Engineer: The target is a DUF151 domain-containing protein from Actinomyces: MRPMHLVGIRSTAASTGLVAILVEAGGPGMVAIPVTAREGLVLSEPGPSTQPGWVGVLARSVQMLGGSILQIRLGVDADARLVCGLTLADRDEHGEVGEIPCAPGDALVLAGALDRPILASETLLRLRGVDLGEQTMHERMARWRRSLATAIPDDPPAR

The starting design is a 63-residue minibinder: SMTPQELLNLMIKWYSKIEKGELTQGELAEMERTYDKYKDDPENKEMAKDLFKIIVIYDKKNA

The predicted pose of the binder on its target:
């Protein structure tokens, strides 16, 4: 699992609205997580006026039952679809007691409000992530240049 | 509409400006519009994924 930081909200999808941009702490990885317009507002302007009421109710309910919310975990299922789990701990135990499926937008809002870690699986970063290294982008653009120069199929090699 | 070569030339220009810290807000908006236009175009969609990466690199440098 890799620690992630939310660095911004972008409107880069034509039909679905907003994405939350998460970058790997101490690494070149990034992943874009779809969020609703409401979630984007909450994430870009955190505070009491934007925090949904359900966050406080959930946090107090978990605490009343003797637990705590540890972190959120982003990953992929067998079809490489984005999935998210909310990790819970028991107050009387020193570790994780379970993980609950959670919509990624809700999980991001919750993690921000409760100041809890956001983790991404290495599989998620490999399958749906982006490498932000400068050499990697130069290499990709050079690869495109070569691909476009060789787009003529079946031509003899000589000129 | 834009050819793949024209899109590539723009991406190279924009990335160079990002590296130098010279990309304007108008150019950022142009990059976003270009991504939206070509992200679902069968001829350009794979290259548009790399344009999105360039936009995120901008965000990371200016966070």
């Amino acid at each position: 699992m890799r620690p992630m930081h939310l660095v911004g909200i972008r409107s880069t999808a034509a039909s679905t609205g907003l994405v939350a941009i998460l970058v790997e702490a101490g690494g070149p990885g990034m992943v874009a997580i779809p969020v609703t317009a409401r979630e984007g507002l909450v994430l870009s302007e955190p505070g009491p006026s934007t925090q949904p009421g359900w966050v406080g109710v959930l946090a107090r309910s978990v605490q009343m039952l003797g637990g705590s919310i540890l972190q959120i975990r982003l990953g992929v299922d067998a079809d490489a679809r984005l999935v998210c789990g909310l990790t819970l701990a028991d107050r009387d135990e020193h570790g994780e007691v379970g993980e609950i499926p959670c919509a990624p937008g809700d999980a991001l809002v919750l993690a921000g409000a409760l100041d809890r870690p956001i983790l991404a699986s290495e599989t998620l970063l490999r399958l749906r992530g982006v490498d932000l290294g400068e050499q990697t982008m130069h290499e990709r653009m050079a690869r495109w240049r070569r691909s476009l120069a060789t787009a003529i199929p079946d031509d003899p090699p000589a000129r | 509409s834009m050819t793949p070569q024209e899109l590539l030339n723009l991406m190279i220009k924009w990335y160079s400006k990002i590296e130098k810290g010279e990309l304007t807000q108008g150019e950022l908006a142009e990059m976003e519009r270009t991504y939206d236009k070509y992200k679902d175009d069968p001829e350009n969609k794979e290259m548009a994924k790399d344009l999105f990466k360039i936009i995120v690199i901008y965000d990371k440098k200016n966070a």

Where do they meet?

Analyst: Binder helix 1 lies along the target helix spanning E134 to L148. Binder helix 3 touches that helix too, along with the target's hydrophobic I21, M30, V130 and L132, while helix 2 reaches target R10. Every structure and binding outcome here is computed, not measured.

Engineer: With V56->Y in binder helix 3, is binding tightened or loosened?

Analyst: Greatly loosened, the prediction says. Valine nestles against target I21, M30 and L132, whereas the variant cannot be placed reliably. Tyrosine is probably too bulky there.

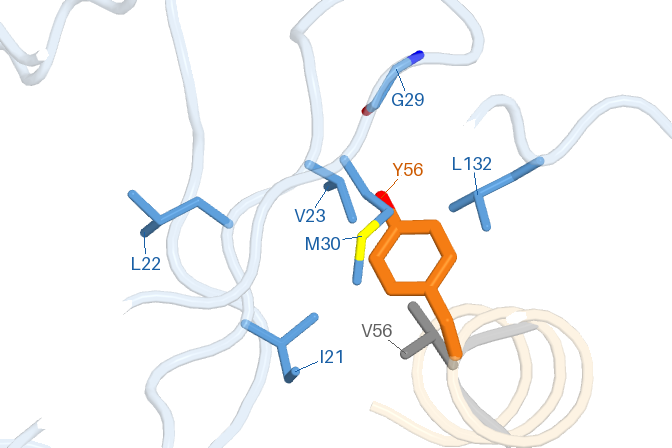
V56->Y overlaid on the baseline pose near target I21, M30 and L132, with the old side chain gray, the new orange and target residues blue. Throughout, dashed lines are the polar contacts of just the one model drawn; the text counts only contacts that most of the models share.

Engineer: Is F52->N, in the same helix, predicted to strengthen or weaken binding?

Analyst: To weaken it sharply. Phenylalanine rests on target I21, and with asparagine no convincing complex emerges. A small amide likely cannot cover that greasy surface.

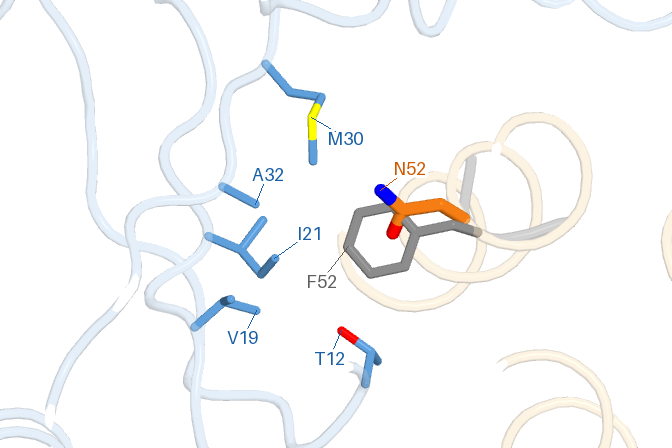
F52->N overlaid on the baseline pose near target I21 and M30.

Engineer: Summarise the binding consequence of E32->R in helix 2.

Analyst: Much reduced predicted binding. Glutamate forms a salt bridge with target R10; arginine leaves the docking uncertain, plausibly because two positive charges now face each other.

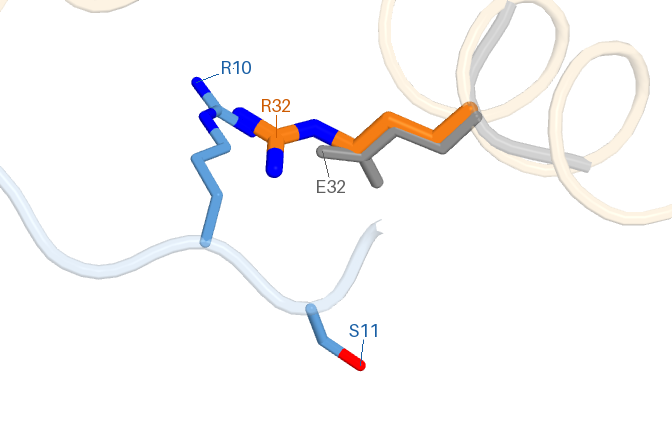
E32->R overlaid on the baseline pose near target R10 and S11.

Engineer: Do L8->I, Y35->S, F52->K and K53->E, spread over all three helices, tighten or loosen binding?

Analyst: They loosen it badly in the model, leaving no dependable pose. Originally L8 touches target M141, W144, R145 and L148, Y35 grazes target T12 and A13, and K53 meets target V130 and M137. Losing F52 again is suspect, but no swap is isolated.

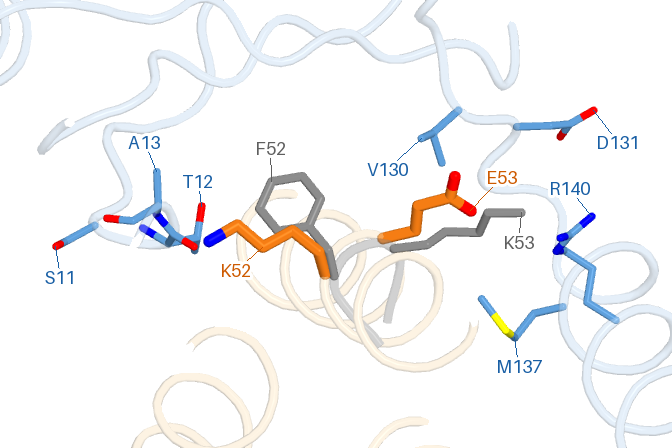
K53->E and F52->K overlaid on the baseline pose near target T12, V130 and R140.

Engineer: Should the loop swaps D40->N and A63->Q strengthen or weaken binding?

Analyst: They are predicted to strengthen it, and both join the baseline. The longer Q63 settles against target V7, which alanine only brushes. N40 skims target A13, and binder K39 gains contact with target T12. Either swap could be responsible.

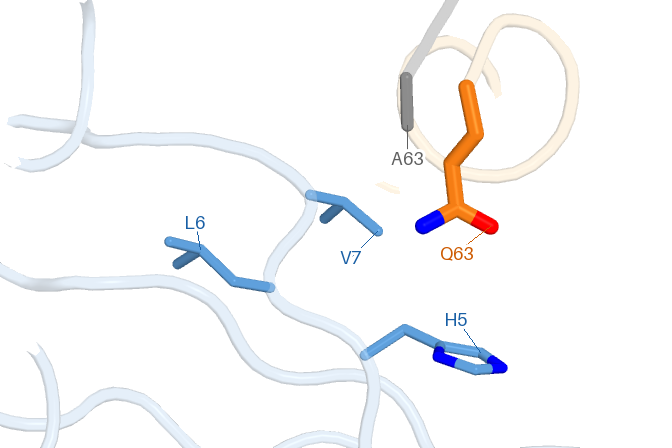
A63->Q beside target H5, L6 and V7.

Engineer: Sum up the effect of Y15->H in helix 1.

Analyst: Greatly reduced binding, as computed. Tyrosine lies across target M137, H138 and M141, but the histidine variant has no trustworthy placement. Its smaller, more polar ring may cover the methionines poorly.

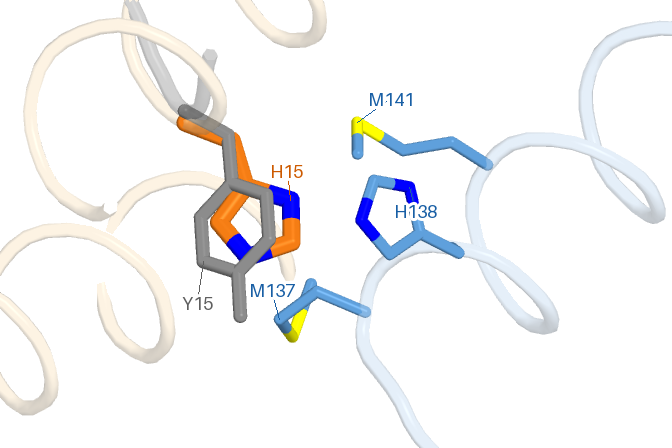
Y15->H overlaid on the baseline pose near target M137, H138 and M141.

Engineer: With K53->L in helix 3, is binding tighter or looser?

Analyst: Tighter, by the look of the prediction, so the baseline takes it. Lysine touches target V130, L132 and M137 but holds a positive charge near target R140. Leucine keeps those contacts and leans on R140 too. Removing the repulsion apparently outweighs lost contacts elsewhere, including binder I54's with target M137.

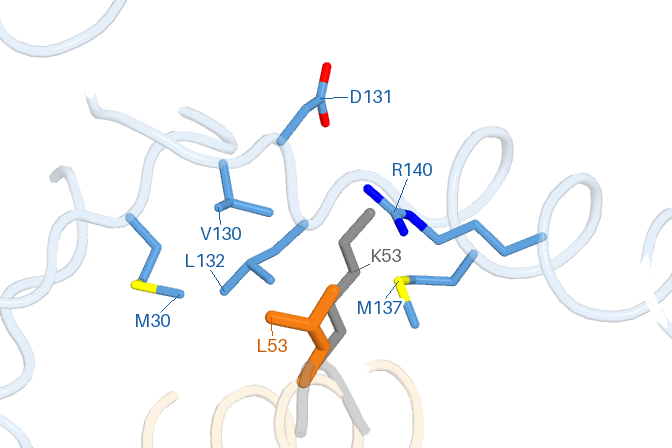
K53->L among target V130, L132, M137 and R140.

Engineer: Are I12->A, E32->Y, N40->V and D50->E expected to strengthen or weaken binding?

Analyst: Expected to weaken it considerably. In helix 1, alanine hardly reaches target M141, which isoleucine covers. Y32 trades the salt bridge to target R10 for a hydrogen bond, and V40 has no steady partner. In helix 3, E50 keeps the bridge to target R140 but only leans on target W144, without aspartate's hydrogen bond. Several losses may add up.

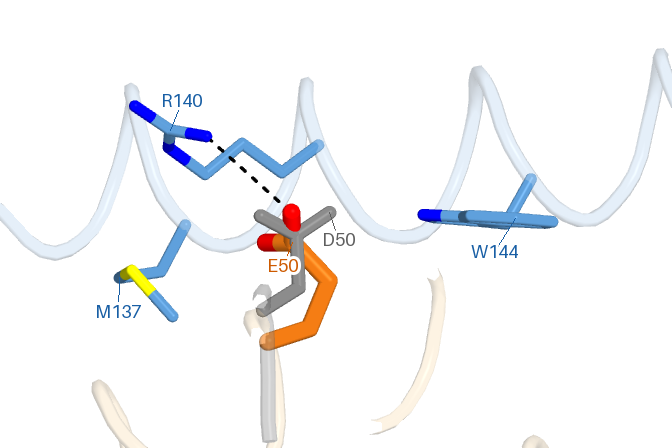
D50->E beside target M137, R140 and W144.

Engineer: What is the consequence of P4->K, L8->Y, E32->D and E46->V?

Analyst: A large drop in predicted binding. In helix 1, K4 loses proline's contact with target L148, and Y8 touches target S147 instead of R145. In helix 3, V46 lets go of target W144, while D32 still pairs with target R10. Binder Y15 and E19 also lose target H138, suggesting helix 1 is disturbed.

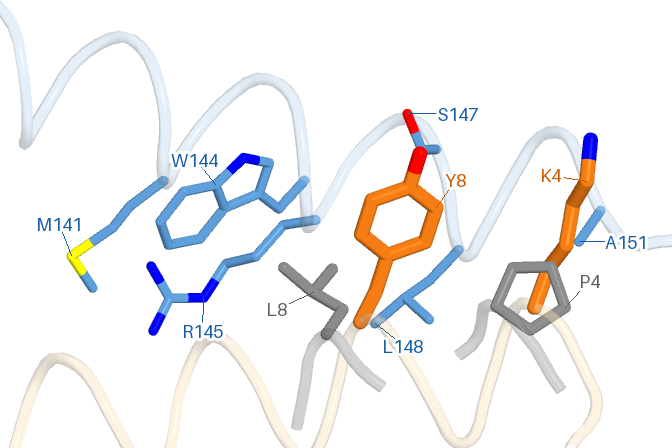
L8->Y and P4->K near target W144, S147 and L148.

Engineer: With E19->M, E32->D, E46->I and D59->H, does binding tighten or loosen?

Analyst: It tightens in the model, and all four enter the baseline. M19, in helix 1, gives up a hydrogen bond to target H138 but removes a negative charge near target E134. I46 keeps contact with target W144. Positions 32 and 59 both lose salt bridges to target R10, while binder L53 and V56 gain target M30, and binder K60 bonds to the backbone of target E24. Less repulsion and better packing may compensate, though no single swap can be credited.

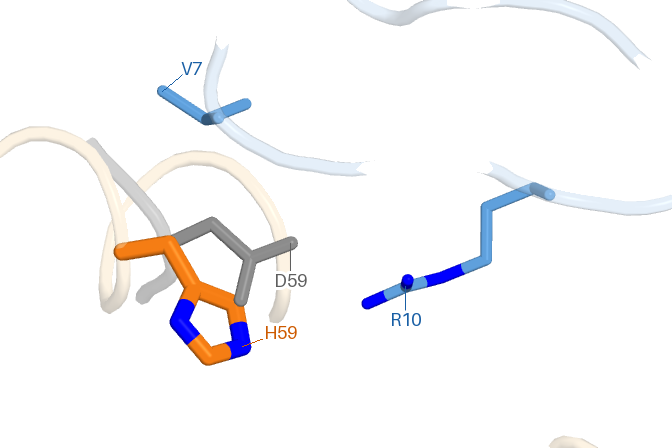
D59->H beside target V7 and R10.

Engineer: Is D32->E with H59->Y predicted to strengthen or weaken binding?

Analyst: Neither; predicted binding is about the same, so the baseline stands. E32 restores the bridge to target R10, and Y59 in helix 3, like histidine, only grazes target V7 and R10. That bridge seems to add little here.

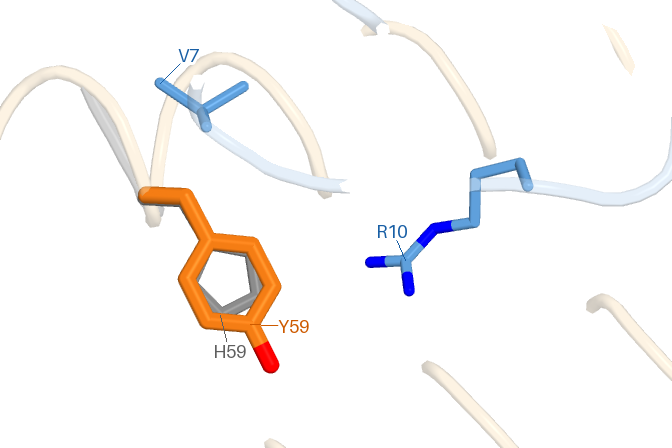
H59->Y beside target V7 and R10.

Engineer: Summarise M19->L, K39->R, I46->V and Q63->E.

Analyst: Essentially unaltered predicted binding, so none is kept. L19 sits more fully against target E134, R39 turns a light touch on target S11 into a hydrogen bond, and V46 still meets target W144. E63 hydrogen-bonds to target H5 instead of the L6 backbone. These exchanges may be minor or may cancel.

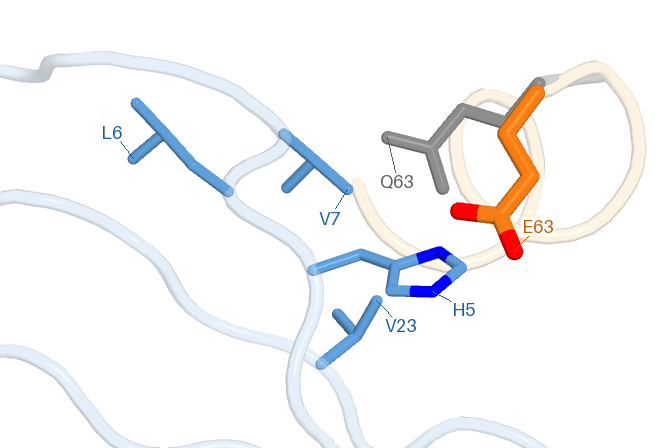
Q63->E near target H5, L6 and V7.

Engineer: With Q5->L, Y15->F, T34->V and N44->L, is binding tightened or loosened?

Analyst: Seemingly neither, as modelled, and the baseline stays. L5 touches target L148 as glutamine does, and positions 34 and 44 still lack steady contacts. F15 keeps tyrosine's partners and adds target E134, suggesting the ring matters more than the hydroxyl.

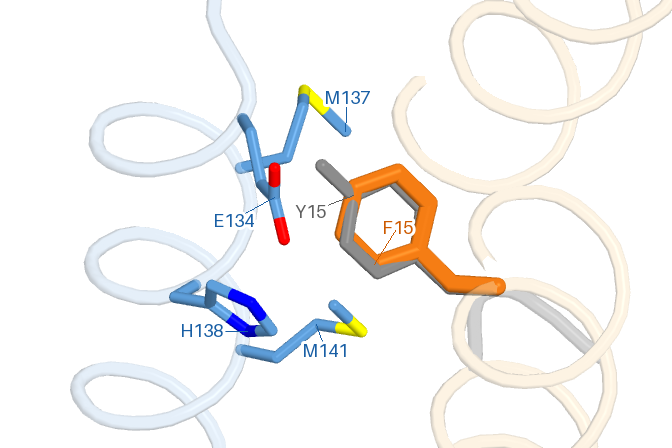
Y15->F beside target E134, M137, H138 and M141.

Engineer: Would Y15->Q, I46->L, V56->R and I57->Y strengthen or weaken binding?

Analyst: They are predicted to weaken it severely, with no credible docking. In the baseline, I46 meets target W144 and I57 meets target L132 and M137. Removing the ring at 15 and enlarging 56 echo earlier setbacks, though any of the four could contribute.

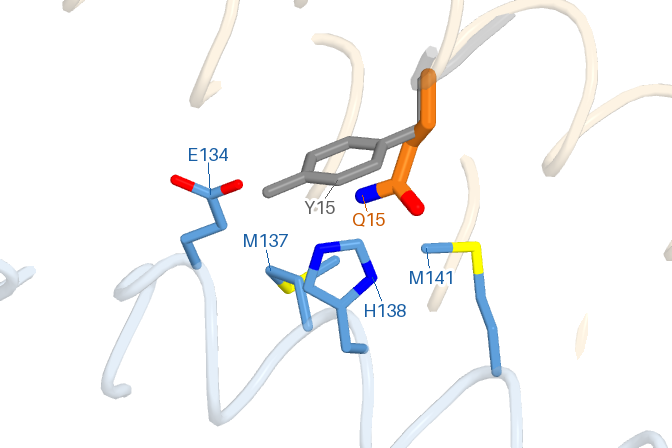
Y15->Q overlaid on the baseline pose near target M137, H138 and M141.

Engineer: Give the binding consequence of L8->F with Y15->A.

Analyst: Heavily reduced binding is expected. Both original side chains rest on the target helix around M141, and the variant's position is unresolved. Alanine probably leaves a gap, and phenylalanine may crowd its neighbours.

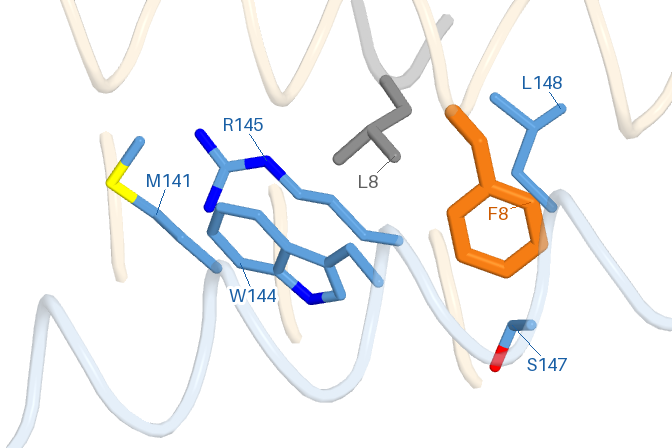
L8->F overlaid on the baseline pose near target M141, W144 and L148.

Engineer: Does I12->E in helix 1 tighten or loosen binding?

Analyst: Neither appreciably, by prediction, so isoleucine stays. Glutamate preserves the contact with target M141 and adds a salt bridge to target R145, which may just repay the cost of partly burying a charge.

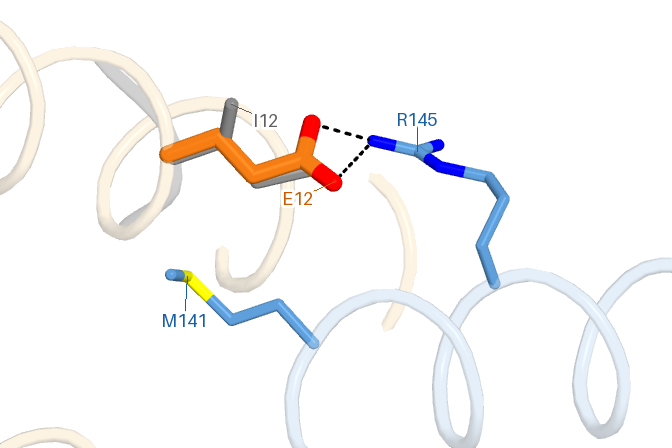
I12->E beside target M141 and R145.

Engineer: Which design comes out best?

Analyst: The one carrying E19->M, E32->D, D40->N, E46->I, K53->L, D59->H and A63->Q. It is predicted to bind far better than the start, with a confidently modelled interface: SMTPQELLNLMIKWYSKIMKGELTQGELAEMDRTYDKYKNDPENKIMAKDLFLIIVIYHKKNQ

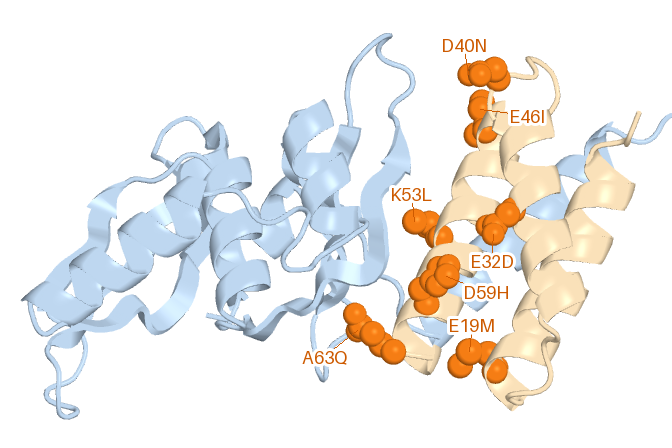
The whole final complex, with the target pale blue, the binder pale orange and side chains that differ from the start as orange spheres.

Engineer: What does this target want from a binder?

Analyst: The predictions favor a largely hydrophobic face on binder helices 1 and 3. That means L8 and a six-membered aromatic ring at 15 against the target helix, F52 and a compact V56 over target I21, and leucine rather than lysine at 53 beside target R140. Binder I46, M47 and I57 extend that face. Around it, binder D50 bonds to target R140 and W144, and binder K60 and Q63 reach the target backbone, though none of these is tested alone.

Salt bridges to target R10 appear dispensable. The predictions argue against arginine at binder position 32, bulk at 56, and smaller or more polar replacements for the rings at 15 and 52.